# Mutating an antibody Fv against a KTSC domain-containing protein

The surface this Fv covered on its target, a KTSC domain-containing protein, combined helices rich in aromatic and charged side chains with neighbouring strands.

Target sequence: MKLINAEENLTAEVTLNGQLLTVRTLLADGGELTGWNYDYAAEGFDPEYAAEAYAYEITRYERAGYAKV

Starting Fv: VH: EVQLVQSGAEVKKPGSSVKVSCKASGGTIRNFMVSWVRQAPGQGLEWMGGIFLAFGFINYAQKFQGRVTITADESTSTAYMELSSLRSEDTAVYYCARGSPTAPNDLVSWGQGTLVTVSS VL: NFMLTQPHSVSESPGKTVTISCTRSSGSIGSEFVYWYQQRPGSAPTTVIYRDDKRPSGVPDRFSGSIDSSSNSASLTISGLKTEDEADYYCQSNDVVTRGAVFGGGTKLTVL

Backbone model:
């Protein structure tokens, strides 16, 4: 999922690949402002935890004025 | 339920450092964001920073940048906050608080607090 | 960089309803989740509302949270006031990118 905040000129990339959650905030020049990942399966969680965390992150960015692309 | 138990009260001299501990019981410290919040006598709550080991994430409030160091030890399930160059204005109760693995910004549980007194 | 402003104190009689406001100085109140904490004297804070309007297990349904975009504020509403509700109440929000927390100044609730 790619989300854009046109006002702040920032891009959020939130992806769930299996149970690997990746969250990045990118500057206009493509530089990474923040970035982290978390493998819920490797940490021993059931699959619903990864889905919940993905939805939580998408909600946070949307509320902050980021729009899905 | 994961509970947070903090180290005991401390009395410190100006210019010294303090290191407060926060032990998680009933779970691993690796999978929670642990935040540090302080409260000076008669004052409000002030966020200092936080750590989420599994993400490799550490963040400090700008006010404390350069004086605060937040760490964690998975083997003992304990987070630490160290504040250096202490002043009398740093006299406060220091709290740890934790989120959840899916919602790290949710402070759902609080430690009992640690009083740090800085006196000349 | 924003501030959260709360009234310094509020009071009301047992059985009545109070609302504690939390006004955001810049940016929209709706841009990040709002949280509410209760702190009794000599005690650690406890979470009474998370993610705007959700109650942790064990928090009575007479506690509720809401967002008002027109006043750029969040509210904690406590109905059916009990004497044990007498405490300090803090709101909190976060910076979405850095995840840094911002607390309101706190409100002392007196139940008379």
């Amino acid at each position: 999922m790619k989300l854009i905040n046109a006002e702040e000129n920032l891009t959020a990339e939130v992806t769930l690949n299996g149970q690997l959650l990746t969250v990045r905030t990118l500057l206009a020049d493509g530089g990474e402002l923040t970035g982290w990942n978390y493998d819920y399966a490797a940490e021993g969680f059931d699959p619903e935890y990864a889905a919940e965390a993905y939805a939580y992150e998408i909600t946070r960015y949307e509320r902050a004025g980021y729009a899905k692309v | 339920e994961v509970q947070l138990v903090q180290s005991g009260a401390e009395v410190k001299k100006p210019g010294s450092s303090v290191k407060v501990s926060c032990k998680a019981s009933g779970g691993t410290i690796r999978n929670f964001m642990v935040s540090w919040v302080r409260q000076a006598p008669g004052q409000g709550l002030e966020w200092m920073g936080g750590i989420f080991l599994a993400f490799g994430f550490i963040n400090y409030a700008q006010k404390f940048q350069g004086r605060v160091t937040i760490t964690a030890d998975e083997s003992t399930s304990t987070a630490y906050m160290e504040l250096s160059s202490l002043r009398s204005e740093d006299t406060a109760v220091y709290y740890c608080a934790r989120g959840s693995p899916t919602a790290p910004n949710d402070l759902v549980s609080w430690g009992q607090g640690t009083l740090v007194t800085v006196s000349s | 960089n924003f501030m959260l402003t709360q009234p310094h104190s509020v009071s009301e009689s047992p059985g009545k309803t109070v609302t504690i406001s939390c006004t955001r100085s810049s940016g929209s109140i709706g841009s990040e989740f709002v949280y509410w904490y209760q702190q009794r004297p000599g005690s650690a804070p406890t979470t009474v509302i998370y993610r705007d309007d959700k109650r942790p297990s064990g928090v009575p349904d007479r506690f509720s949270g809401s967002i008002d975009s027109s006043s750029n504020s969040a509210s904690l509403t406590i109905s059916g006031l009990k004497t044990e509700d007498e405490a300090d109440y803090y709101c909190q929000s976060n910076d979405v990118v850095t995840r840094g927390a911002v607390f309101g100044g706190g409100t002392k609730l007196t139940v008379l």

Every structure and binding outcome here was predicted, and none was measured. Binder residues are labelled heavy or light, and numbering runs sequentially along each chain. Each variant was made from the parent sequence, meaning the best design up to that point.

## 1. Heavy F55V, light D95T and R99F

When these mutations were introduced, predicted binding was about the same, so the parent stayed. Heavy Val55 still touched target Trp36 and Tyr38, and light Thr95 remained peripheral. Light Phe99 gave up arginine's salt bridge to target Glu57 but packed against Trp36 and Arg60. Removing a positive charge beside target Arg60 may have offset the loss.

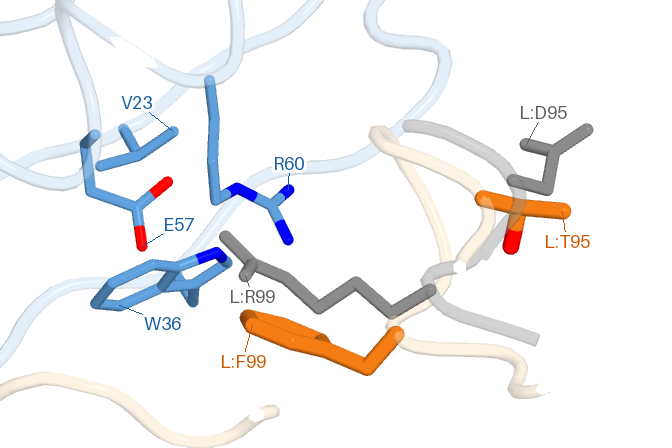
Light R99F and D95T near target Trp36, Glu57 and Arg60, with old side chains gray, new ones orange and target residues blue. The close-ups each come from a single predicted structure, whose polar contacts are dashed; the description keeps to bonds found in a majority of the models.

## 2. Heavy A54N, light Y35W and R51Y

Introducing this set brought a decline in predicted binding, with no reliable pose. In the parent, heavy Ala54 lay against target Tyr38, while light Arg51 packed on target Tyr56 and light Tyr35 grazed it. Bulkier replacements may have crowded these tyrosines.

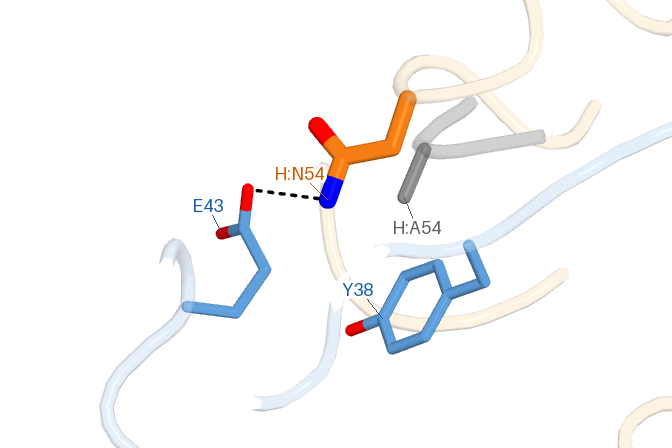
Heavy A54N with target Tyr38 and Glu43.

## 3. Heavy F55I

The binder bearing heavy F55I was predicted to engage the target more tightly, and it became the parent sequence. Isoleucine kept the hydrophobic contacts with target Trp36 and Tyr38. Elsewhere, heavy Pro104 reached target Tyr56 and light Phe33 reached target Thr59, so the smaller side chain perhaps let the Fv settle differently.

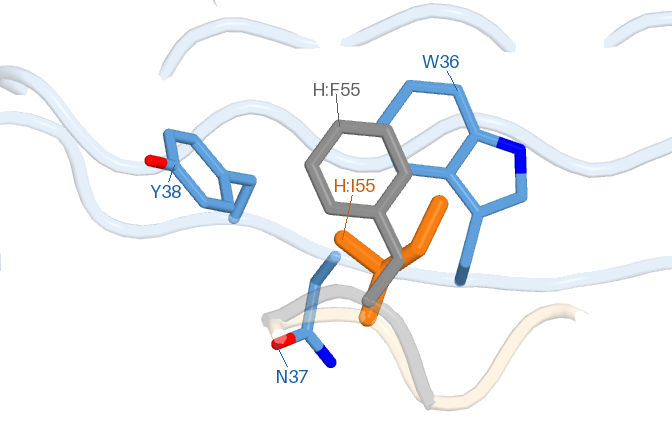
Heavy F55I beside target Trp36, Asn37 and Tyr38.

## 4. Light F33Q, R51A and R99F

From what the model said, these mutations likely diminished binding greatly, leaving no dependable pose. Light Phe33 had covered target Tyr56, Thr59, Arg60 and Arg63, with light Arg51 also on Tyr56. Since light R99F was tolerated in variant 1, stripping this helix of its packing partners seemed the likelier cause.

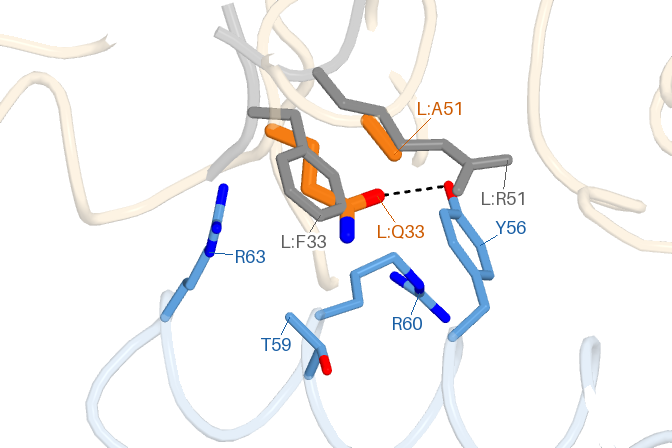
Light F33Q and R51A with target Tyr56, Thr59, Arg60 and Arg63.

## 5. Heavy T102F, light F33D and V96K

With these mutations, the modelled complex was far weaker and its geometry uncertain. Heavy Thr102 had hydrogen-bonded to target Glu52, and light Val96 had rested against target Tyr61 and Ala64. Losing that hydroxyl could have hurt, as could replacing nonpolar light Phe33 and Val96 with charges.

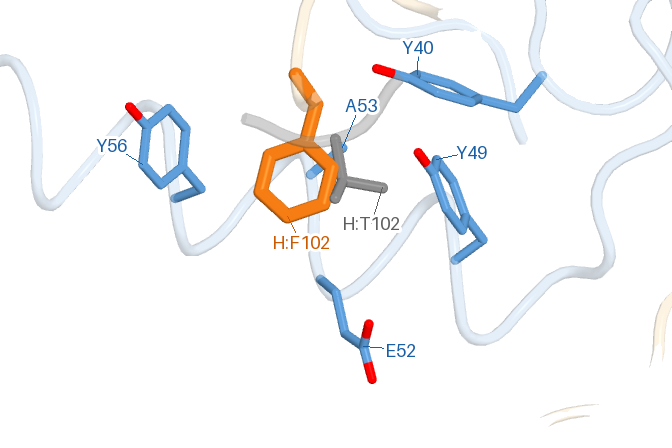
Heavy T102F among target Tyr49, Glu52 and Ala53.

## 6. Heavy R30Y, light S31Q and R99W

This combination produced a steep decline in predicted binding. Heavy Tyr30 lost the salt bridge to target Glu43, and light Trp99 lost the one to target Glu57 while staying on Trp36. Light Gln31 packed against target Arg63 and Ala64, replacing serine's backbone hydrogen bond to Ala64. Heavy-chain hydrogen bonds to target Tyr38 and Glu52 also vanished, suggesting a cumulative polar loss.

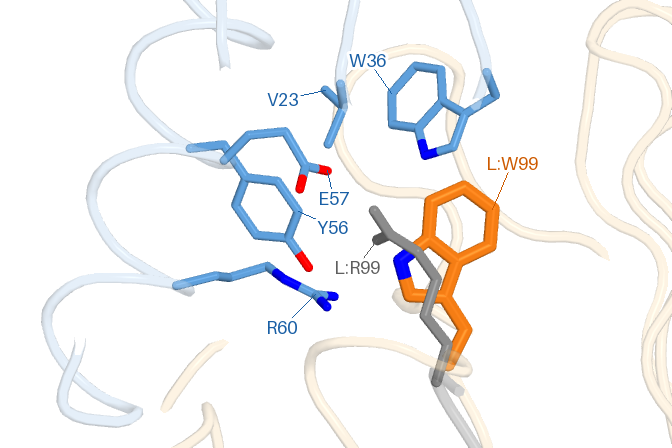
Light R99W near target Trp36, Glu57 and Arg60.

## 7. Light E32D

The Fv carrying light E32D was expected to bind about as tightly as the parent, which was retained. The shorter acid preserved both the salt bridge to target Arg60 and the backbone hydrogen bond to Arg63, so length apparently mattered little.

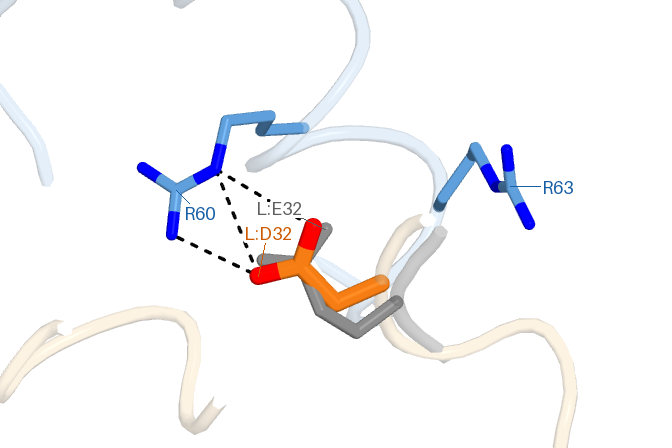
Light E32D with target Arg60 and Arg63.

## 8. Heavy T102M

According to the model, heavy T102M likely diminished binding. Methionine still packed against target Tyr49, Glu52 and Ala53, but lacked threonine's hydrogen bond to Glu52. This single mutation suggested that a small hydroxyl-bearing residue suited the spot better than a longer, greasy one.

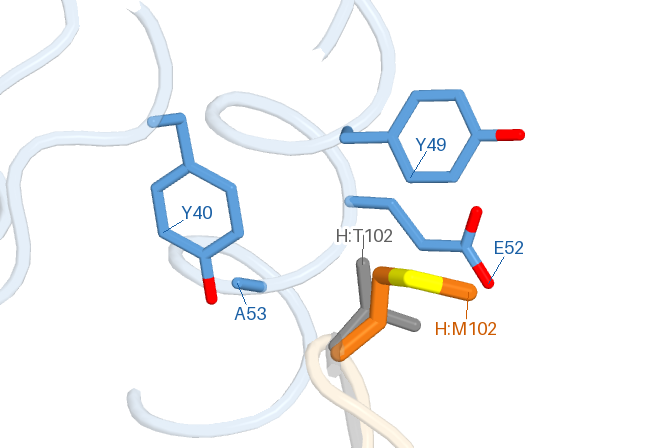
Heavy T102M beside target Tyr49, Glu52 and Ala53.

## 9. Heavy F52V and T102W, light E32Q

When these went in, the predicted complex was much weaker, with no trustworthy pose. They shrank heavy Phe52, which had touched target Tyr38, and neutralized light Glu32, a partner of target Arg60. Heavy Trp102 also put bulk where threonine had bonded to target Glu52. Any of these could have contributed.

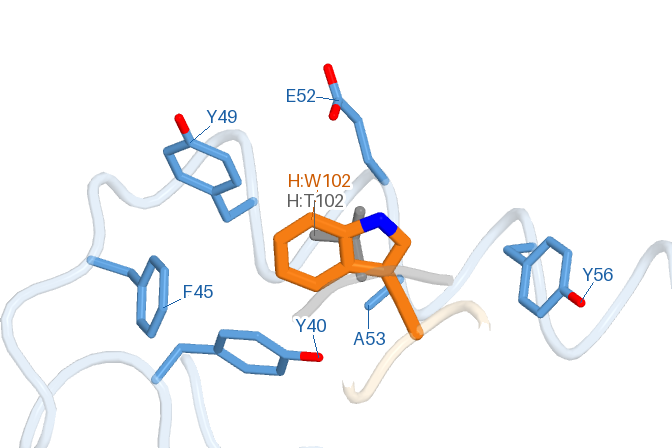
Heavy T102W with target Tyr40, Phe45, Tyr49 and Glu52.

## 10. Heavy I55F, light I29Y and F33Y

Introducing these gave a large improvement in predicted binding, and all three entered the parent sequence. Light Ile29 had only brushed target Arg63, whereas light Tyr29 reached target Leu10 and Leu33, nonpolar strand residues well suited to a ring. Light Tyr33 held target Tyr56, Thr59 and Arg60 but left Arg63.

The restored heavy Phe55 moved off target Trp36 to span Tyr38, Asp39, Tyr40 and Glu43. Heavy Phe57 picked up target Trp36 and Tyr38, while heavy Asn31 and Phe52 lost contacts with that tyrosine. The new leucine contact was a plausible contributor, but no mutation was isolated.

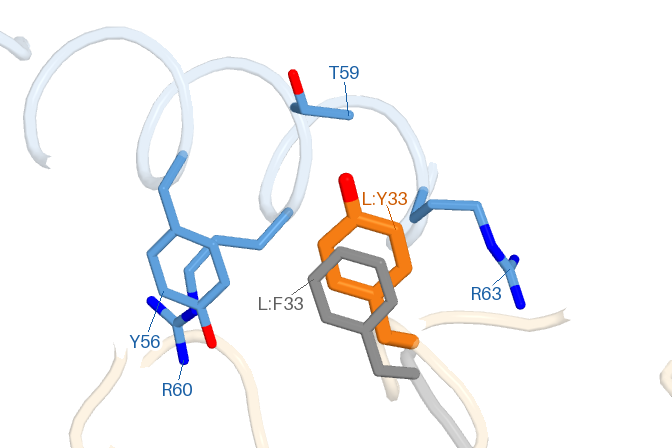
Light F33Y with target Tyr56, Thr59, Arg60 and Arg63.

## 11. Heavy L53P, light Y29I and G100L

The binder bearing these was predicted to engage far less tightly than the parent. Light Ile29 lost target Leu10 and Leu33, and heavy Thr102 lost its bond to target Glu52. Heavy position 53 and light position 100 had no stable target contact before or after, though they may have altered loop shape.

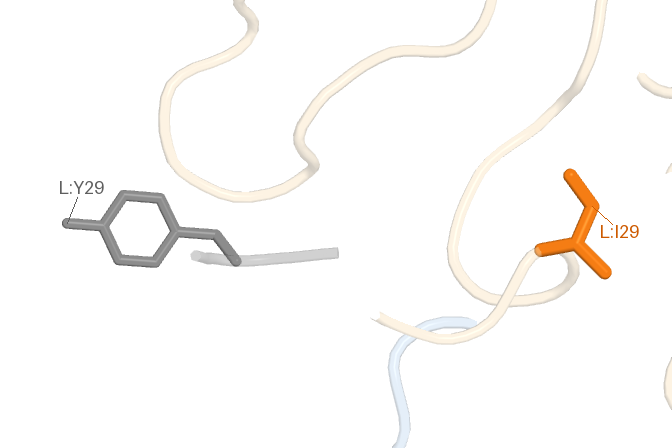
Light Y29I, with the old binder laid onto the new pose and no target residue close enough to draw.

## 12. Light Y29I, Y33F and V34I

The model indicated that this set likely diminished binding sharply. Light Phe33 kept the helix contacts and regained target Arg63, while light Ile34 lost valine's glancing touch there. Light Ile29 again missed target Leu10 and Leu33, strengthening the case for tyrosine, although heavy-chain contacts shifted too.

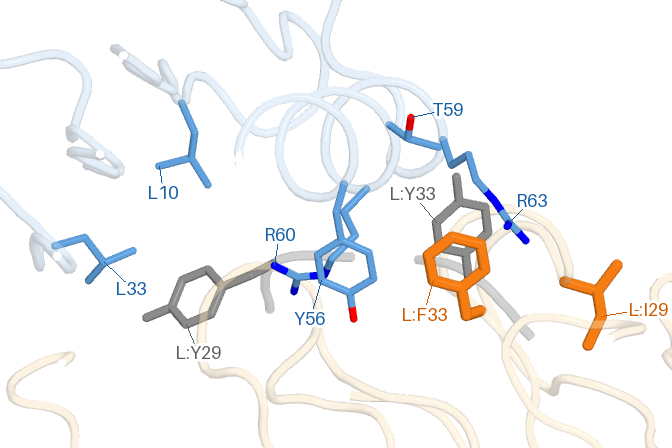
Light Y33F and Y29I with target Leu10, Leu33, Tyr56 and Arg63.

## 13. Heavy N31K, light Y29I and E32D

Once these were introduced, the computed complex was weaker. Heavy Lys31 stayed on target Phe45 and added a hydrogen bond to the Glu43 backbone, and light Asp32 kept the salt bridge to target Arg60. The recurring suspect was the loss of light Tyr29 from the target's leucines.

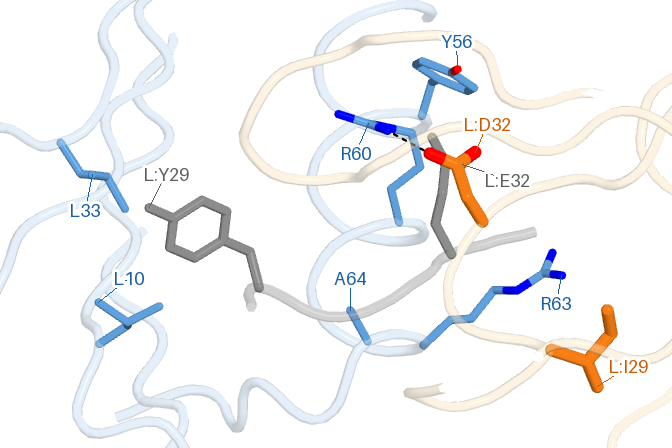
Light E32D and Y29I with target Leu10, Leu33 and Arg60.

## 14. Heavy I29V

Heavy I29V brought no real shift in predicted binding and was not kept. Neither side chain made lasting contact with the target, consistent with a conservative trim outside the interface.

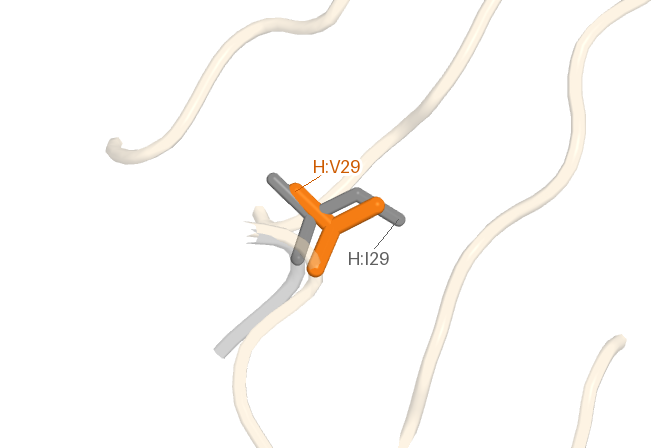
Heavy I29V, with no target residue near enough to show.

## 15. Heavy I58L, light D95E and G100Y

The Fv with these mutations engaged the target more tightly in the prediction and became the parent sequence. None of the new residues touched the target consistently, and light Glu95 lost aspartate's backbone hydrogen bond to target Arg60, so their own contacts did not explain the gain. The effect may have been indirect: heavy Asn31 gained hydrogen bonds to target Tyr38 and Glu43, while heavy Phe55 left target Asp39 and Tyr40.

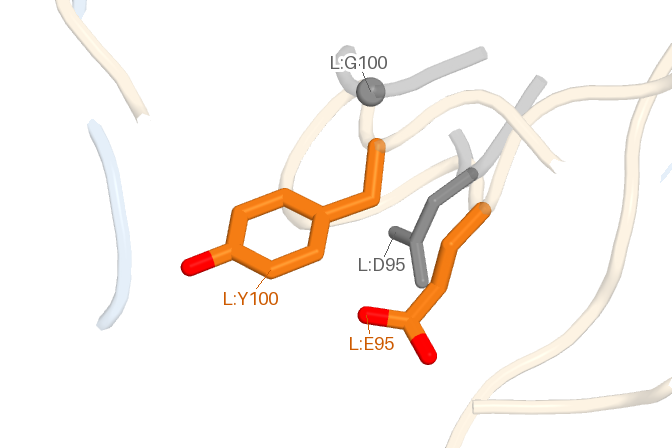
Light D95E and G100Y, with no target residue within drawing range.

## 16. Light R51H, D52G and R99F

Going by the model, these likely diminished binding severely, and no convincing pose emerged. Light Arg51 had leaned on target Tyr56, while light Asp52 and Arg99 had paired with target Arg63 and Glu57, respectively. Giving up both salt bridges together may have been too costly.

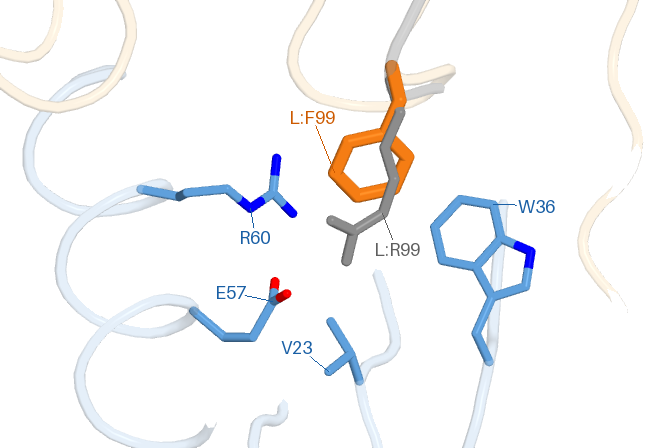
Light R99F laid onto the earlier design's pose, near target Trp36, Glu57 and Arg60.

## 17. Heavy R30L

When heavy R30L was introduced, predicted affinity was essentially no different, and the parent stayed. Leucine lost the salt bridge to target Glu43 and merely skimmed Tyr38. Either that bridge contributed little, or a new hydrogen bond from light Tyr33 to target Thr59 compensated.

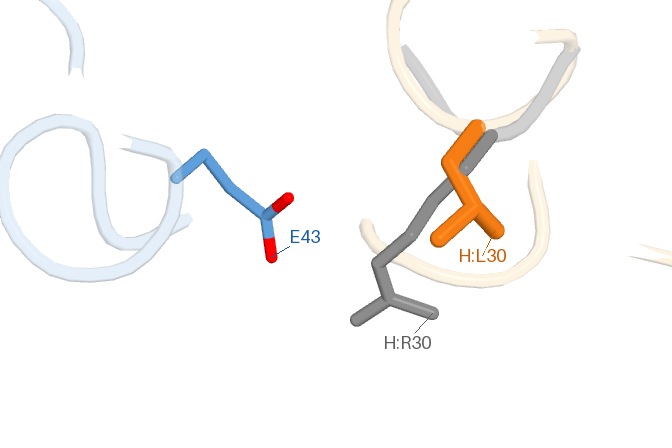
Heavy R30L with target Glu43.

## 18. Heavy F57Y and P101G, light V97L

These mutations led to a decline in modelled binding. Heavy Tyr57 stayed on target Trp36. Heavy Gly101 kept the backbone bond to target Tyr40 but lost proline's packing on Phe45. Light Leu97 retained target Thr25 and Leu33 but lost the backbone bond to Thr34. Hydrogen bonds from heavy Asn31 and Thr102 also disappeared, perhaps reflecting looser loops.

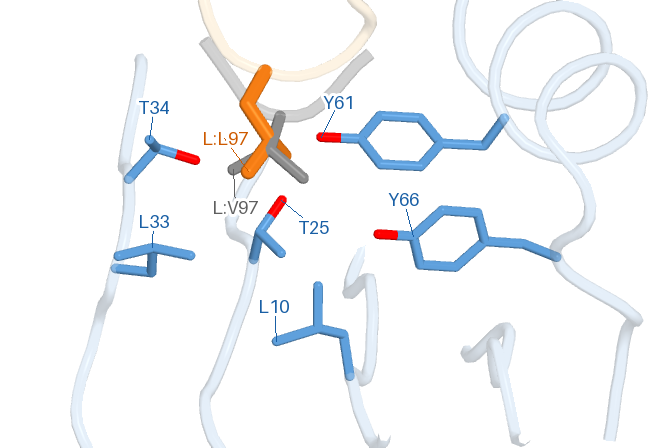
Light V97L among target Thr25, Leu33 and Thr34.

## The best design and what the target wants

Variant 15 was the best overall, with far better predicted binding than the start. It carried heavy I58L and light I29Y, F33Y, D95E and G100Y.

Final Fv: VH: EVQLVQSGAEVKKPGSSVKVSCKASGGTIRNFMVSWVRQAPGQGLEWMGGIFLAFGFLNYAQKFQGRVTITADESTSTAYMELSSLRSEDTAVYYCARGSPTAPNDLVSWGQGTLVTVSS VL: NFMLTQPHSVSESPGKTVTISCTRSSGSYGSEYVYWYQQRPGSAPTTVIYRDDKRPSGVPDRFSGSIDSSSNSASLTISGLKTEDEADYYCQSNEVVTRYAVFGGGTKLTVL

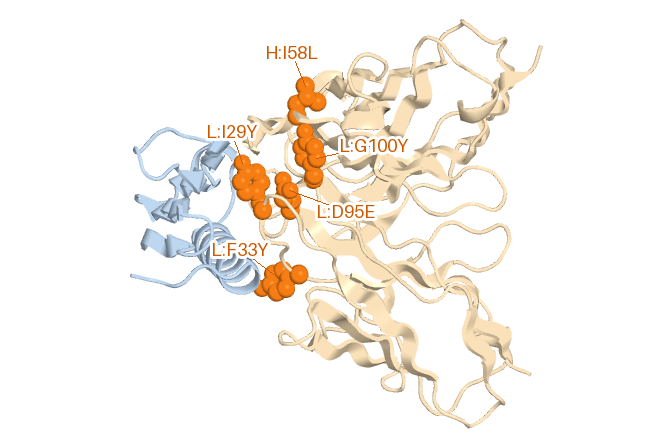
The final complex, with the target pale blue, the binder pale orange and side chains that differ from the start as orange spheres.

The predictions favored tyrosine at light 29 against target Leu10 and Leu33, and an aromatic at light 33 along the target helix bearing Tyr56 and Arg60, although both were only tested in combinations. They favored threonine at heavy 102 for its bond to target Glu52, proline at heavy 101 against target Phe45, and hydrophobic residues at heavy 52, 55 and 57 over target Trp36 and Tyr38.

The preferred design also matched charges: light Glu32 with target Arg60 (aspartate served too), light Asp52 with target Arg63, and light Arg99 with target Glu57. That last bridge was dispensable in one combination, and heavy Arg30 was replaceable by leucine. The predictions disfavored bulky residues at heavy 102, along with combinations that returned light 29 to isoleucine, removed the ring at light 33, replaced light Arg51 or dropped several salt bridges at once.